Design review of a minibinder against a Streptomyces histidine phosphatase family protein

The starting design is a 75-residue minibinder that lays two helices against a histidine phosphatase family protein from Streptomyces, or possibly one domain of it. All structures and binding changes here come from a computer model judging predicted interfaces, and none is measured.

Target sequence: MSVDVPRNIVLLRHAKADWPQVADHERPLAERGRQDAPAAGEWLAGHGFSPQLTLCSTATRTRETWKLVVHQLPHRPKTVYEDRLYDAPPGQIIEVINETPDEVTDLLVIGHNPGMQSVAELLVGTAEQEAQERISRGFPTAAVAVLRHTGSWKSVESGRTHLTEFWAPHE

Starting design: MPYRRYDEEEIEEMVRQFYRTVKELEAAIERGRPRLVKIDLEAALQIYRRVRESGSIEYSRELRRRLEEVLRRLR

On binder helix 1, M14, Q17 and R20 meet the target's D87–P89 loop and P114. On helix 2, L36, I39 and A43 cover the target helix that begins at P90. Binder R35 and E42 reach the target's K154–S158 stretch, while Q46 and R50 lie along the target helix spanning Q117 to L122. Each step is compared with the parent sequence, the best design up to that point.

1. Y3S, R20K and R50A together leave computed binding about the same, and the parent sequence stays. Position 3, in the binder's N-terminal loop, has no lasting target contact. On helix 1, lysine keeps the arginine's salt bridge and backbone hydrogen bond to target D87. On helix 2, alanine gives up R50's links to target Q117, S118 and E121, which suggests they are dispensable in this combination.

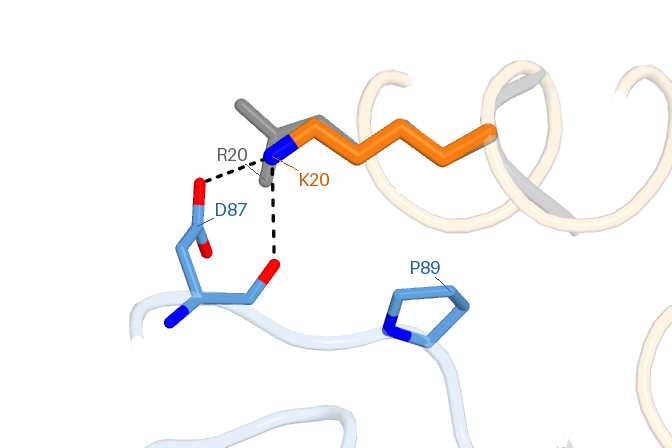
R20K beside target D87 and P89, with the old side chain gray, the new one orange and target residues blue. Each close-up shows one of several predicted models, with close polar atoms joined by dashes; the text goes by what most predictions agree on, which may be fewer bonds.

2. Y3K makes no appreciable difference to predicted binding and is not kept. Neither the aromatic ring nor the positive charge engages the target from this loop.

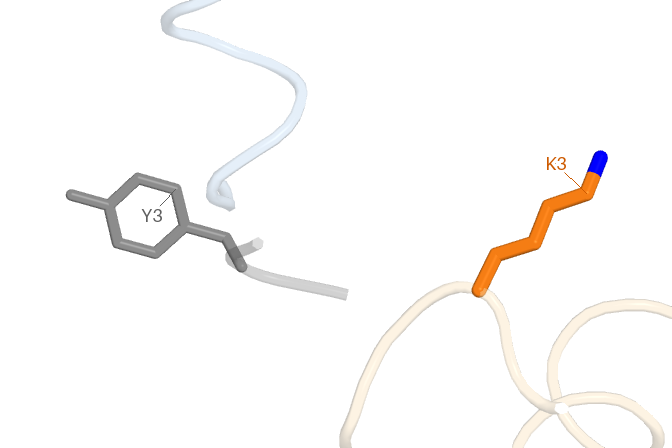
Y3K, with the old binder overlaid on the new pose and no target residue near enough to draw.

3. I39Q is disfavored by the calculation and dropped. In the parent sequence, this helix 2 isoleucine rests against target I94, and the variant cannot be placed reliably. A polar amide is probably a poor substitute in a contact between two hydrophobic side chains.

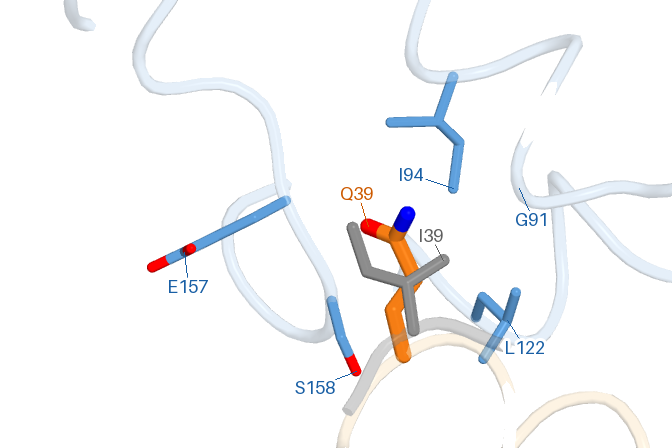
I39Q among target G91, I94, L122, E157 and S158.

4. With Y6P, R35E and I39V, computed binding goes down, so the parent sequence stands. Y6, in the N-terminal loop, only grazes target Q117, while R35 forms a salt bridge with target E157 and I39 meets target I94. The variant's position is uncertain. Glutamate could repel E157 and valine could fall short of I94, but the three edits cannot be separated.

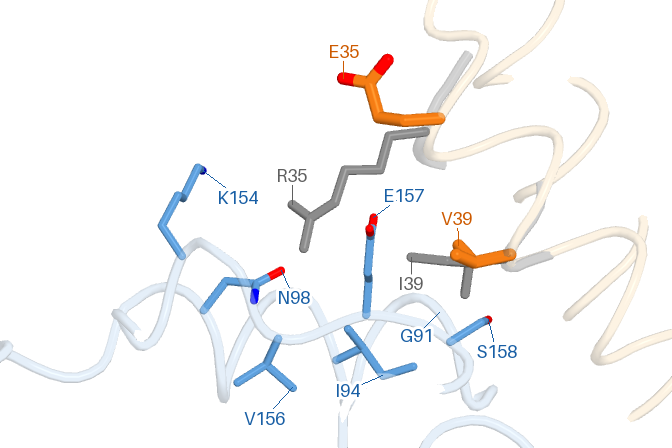
I39V and R35E, overlaid on the earlier design's pose, near target I94, K154, V156 and E157.

5. R35Y is predicted to weaken binding and is set aside. Besides pairing with target E157, this helix 2 arginine hydrogen-bonds to the backbone of target K154 and V156. The tyrosine variant has no dependable pose. A rigid, neutral ring probably cannot replace a long, charged side chain able to donate several hydrogen bonds.

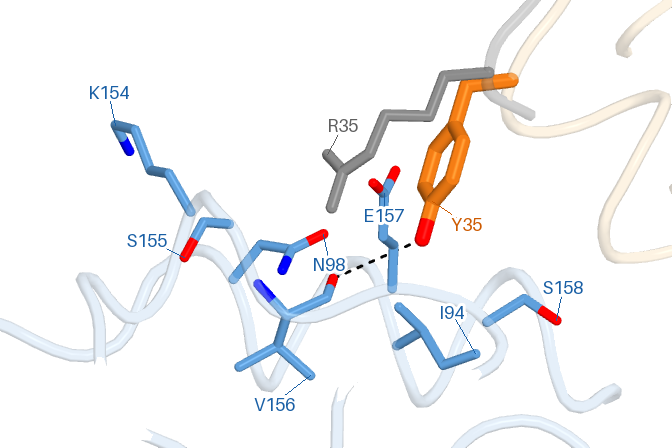
R35Y near target N98, K154, V156 and E157.

6. R35D, D40M and E42D, all on helix 2, bring a predicted loss and are discarded. In the parent sequence, D40 brushes target G91 and E42 hydrogen-bonds to target S158. The new contacts are unknown because the variant's placement is doubtful. Losing R35 is a plausible cause, given step 5, though the other edits may contribute.

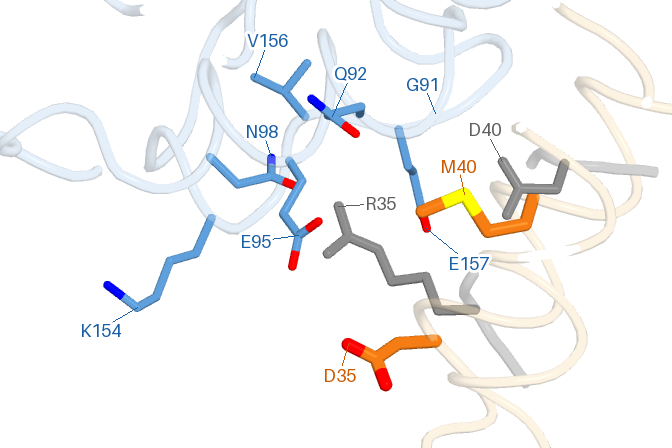
R35D and D40M near target G91, E95, K154, V156 and E157.

7. Y3M leaves predicted binding essentially unchanged and is not adopted. The flexible, hydrophobic methionine finds no more of a partner on the target than tyrosine does.

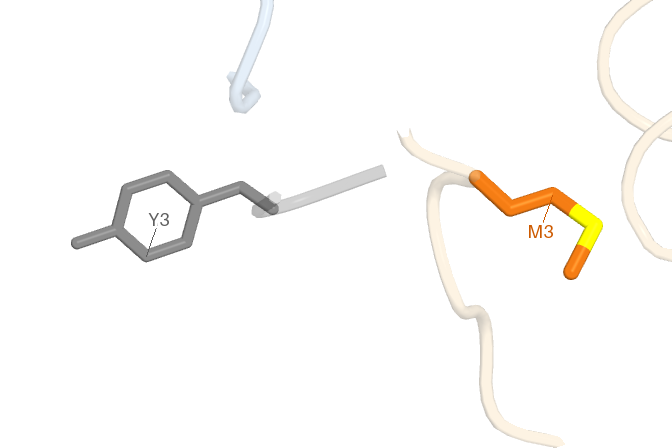
Y3M, with the old binder superposed on the new pose and no target residue within drawing range.

8. For P2A, M14F and E42R, the calculation shows no clear preference, and the parent sequence remains. Position 2 makes no steady target contact, and phenylalanine on helix 1 leans on target P114 as methionine does. Arginine at 42 loses the hydrogen bond to target S158 and only skims that residue and L122. Binder R35 also loses its salt bridge to target E157, hinting that its backbone hydrogen bonds matter more than that charge pair.

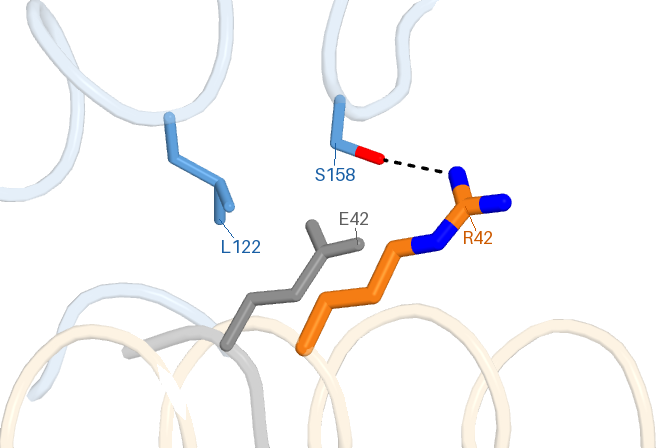
E42R beside target L122 and S158.

9. Y3W is about neutral for computed binding and is not retained. Even this larger ring makes no lasting contact. Binder Q17 picks up a contact with target P89, with no evident benefit.

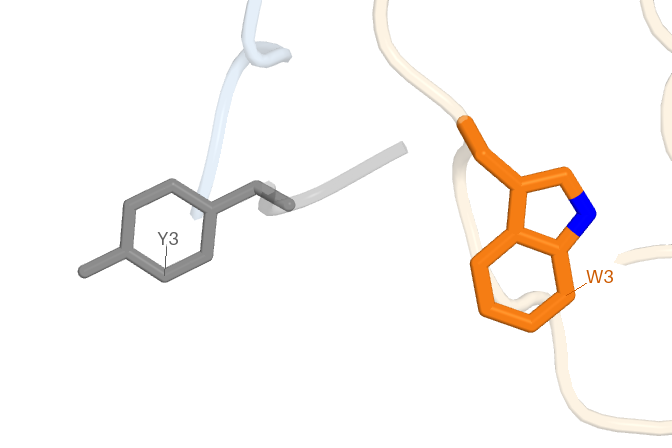
Y3W, with the old binder overlaid on the new pose and no target residue close enough to show.

10. With Y3D, computed binding holds level and the parent sequence stays. Aspartate also fails to engage the target, so position 3 appears indifferent to charge as well as size.

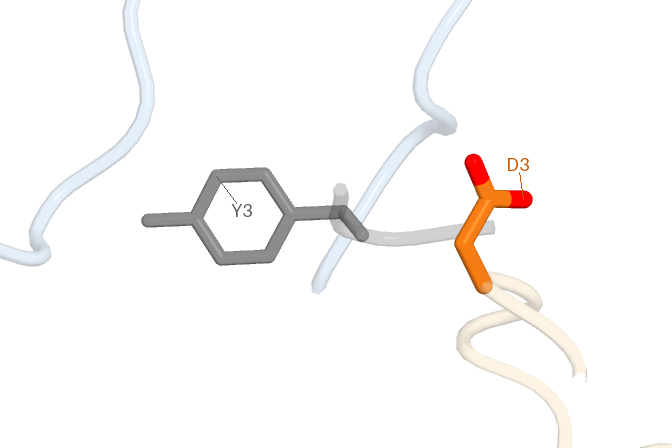
Y3D, with the old binder superposed on the new pose and no target residue near enough to draw.

11. Q17Y gives a large predicted gain and becomes the parent sequence. The helix 1 glutamine hydrogen-bonds to target D87 and the A88 backbone, and touches P114. Tyrosine gives up the D87 bonds, keeps the one to A88, and nestles against target A88, P89, P90, P114 and G115. Proline rings and small residues offer a good surface for a flat aromatic side chain, which likely explains the gain. Elsewhere, binder T21 now meets target P90, L36 meets target G91, and D40 hydrogen-bonds to the G91 backbone, while R35's salt bridge to target E157 is lost.

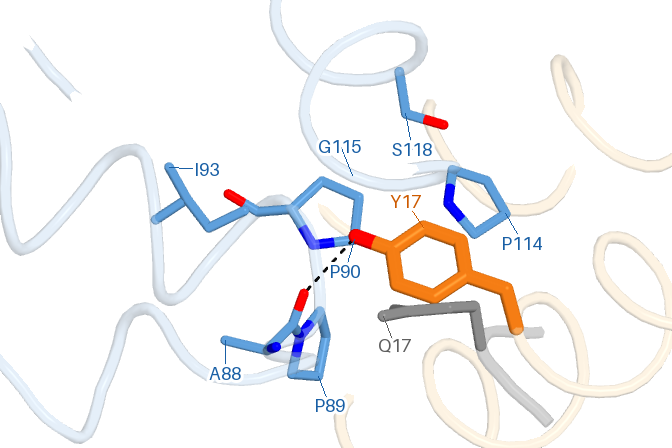
Q17Y among target A88, P89, P90, P114 and G115.

12. Y17R sends computed binding sharply down, so tyrosine stays. The edit removes the ring from the target's proline-lined patch, and the variant cannot be positioned with confidence. Arginine and the original glutamine can both hydrogen-bond, yet both fare far worse than tyrosine, suggesting that the ring's fit is what counts.

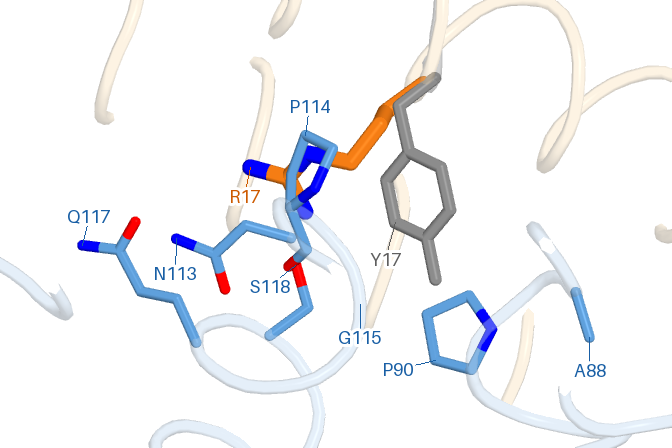
Y17R, overlaid on the earlier design's pose, near target A88, P90, P114 and G115.

13. E13Y is disfavored by the calculation and is not kept. The helix 1 glutamate lies against target P114, whereas tyrosine makes only glancing contact with P114 and W19. The bulky ring may fit poorly here, although these contacts do not fully explain the loss.

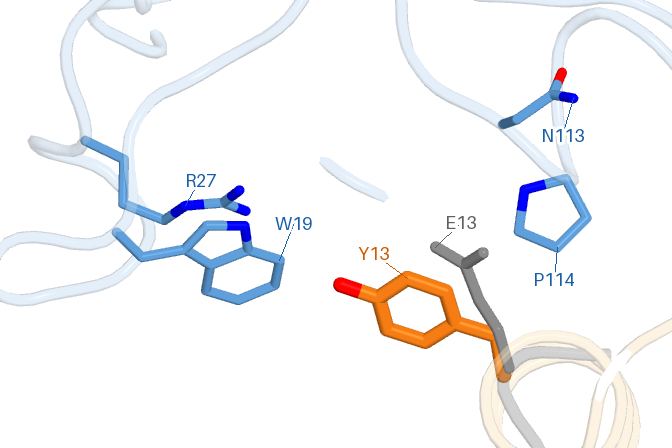
E13Y near target W19, R27, N113 and P114.

14. Y3S produces no real change in predicted binding and is left out. With Y17 in place, loop position 3 still has no steady hold on the target, whether it carries tyrosine or serine.

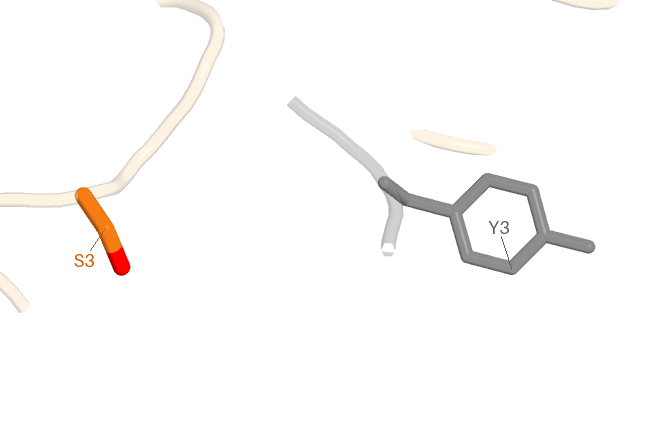
Y3S, with the old binder overlaid on the new pose and no target residue within drawing range.

15. R20K, L36I and K38R together are predicted to strengthen binding, and all three enter the parent sequence. K20 stays against target D87 and P89, trading a backbone hydrogen bond for a salt bridge to D87, which binder R16 now pairs with too. On helix 2, I36 touches target G91 and E95 as leucine does. R38 forms a salt bridge with target E157, where lysine has no steady contact, perhaps thanks to arginine's longer reach. The added charge pairs could explain the gain, but no edit is tested alone.

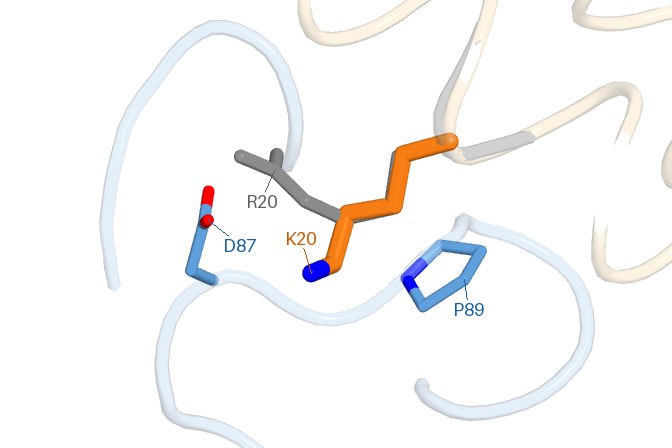
R20K beside target D87 and P89.

16. Y3S, E24S and D40E amount to no net change in computed binding and are not carried forward. Position 3 remains unengaged, and serine on helix 1 keeps E24's contact with target P89. The longer E40 retains the hydrogen bond to the target G91 backbone and also reaches P90. Possibly offsetting this, binder R16 loses its salt bridge to target D87, and I36 and I39 lose contact with G91.

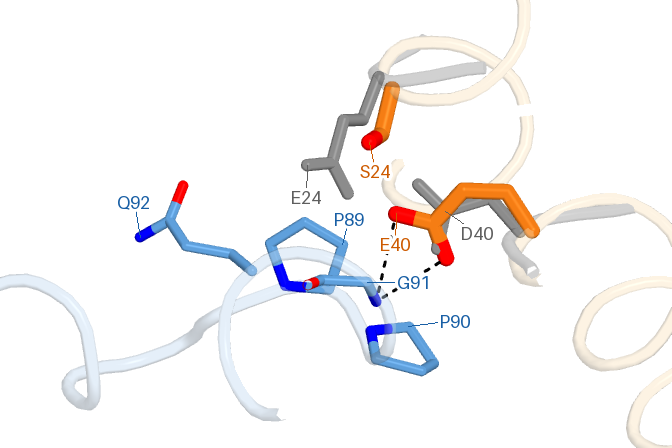
D40E and E24S near target P89, P90, G91 and Q92.

17. After P2S, Y3S and E42K, predicted binding is much as before, and the parent sequence stands. Neither loop position engages the target. K42 still touches target L122 but drops the hydrogen bond to S158, and binder K20 loses its salt bridge to target D87. As in step 8, position 42 seems to tolerate a reversal of charge.

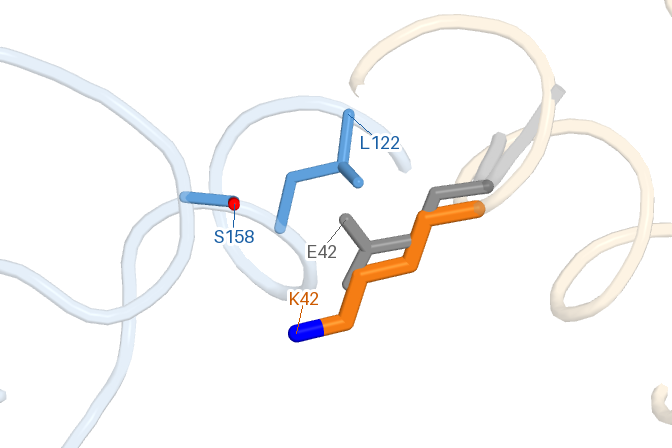
E42K beside target L122 and S158.

The best design comes from step 15 and carries Q17Y, R20K, L36I and K38R. Its interface is modelled with confidence, and it is predicted to bind far better than the starting design.

Final design: MPYRRYDEEEIEEMVRYFYKTVKELEAAIERGRPRIVRIDLEAALQIYRRVRESGSIEYSRELRRRLEEVLRRLR

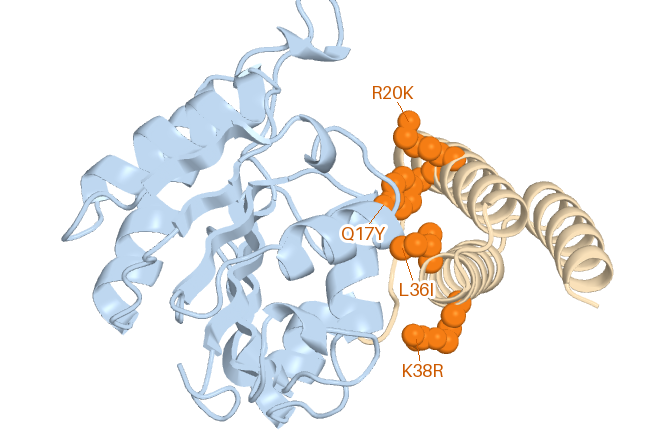
The final complex, with the target pale blue, the binder pale orange and side chains that differ from the start as orange spheres.

Against this target, the predictions most clearly favor tyrosine at binder position 17, with its ring among target P89, P90, P114 and G115 and a hydrogen bond to the A88 backbone. On helix 2, they favor a hydrophobic isoleucine at 39 against target I94, and arginine at 35, which in the final design hydrogen-bonds to target N98 and the V156 backbone. Positive side chains around the target's acidic residues also appear helpful, with binder R16 and K20 at D87, R33 at E95 and R38 at E157, though their individual worth is unresolved.

The predictions argue against glutamine or arginine at binder position 17, glutamine at 39, and tyrosine at 13 or 35. Acidic residues at 35 are also suspect, though seen only alongside other edits. Binder positions 42 and 50 look tolerant in the combinations tried, and varying the N-terminal loop at position 3 offers no predicted benefit.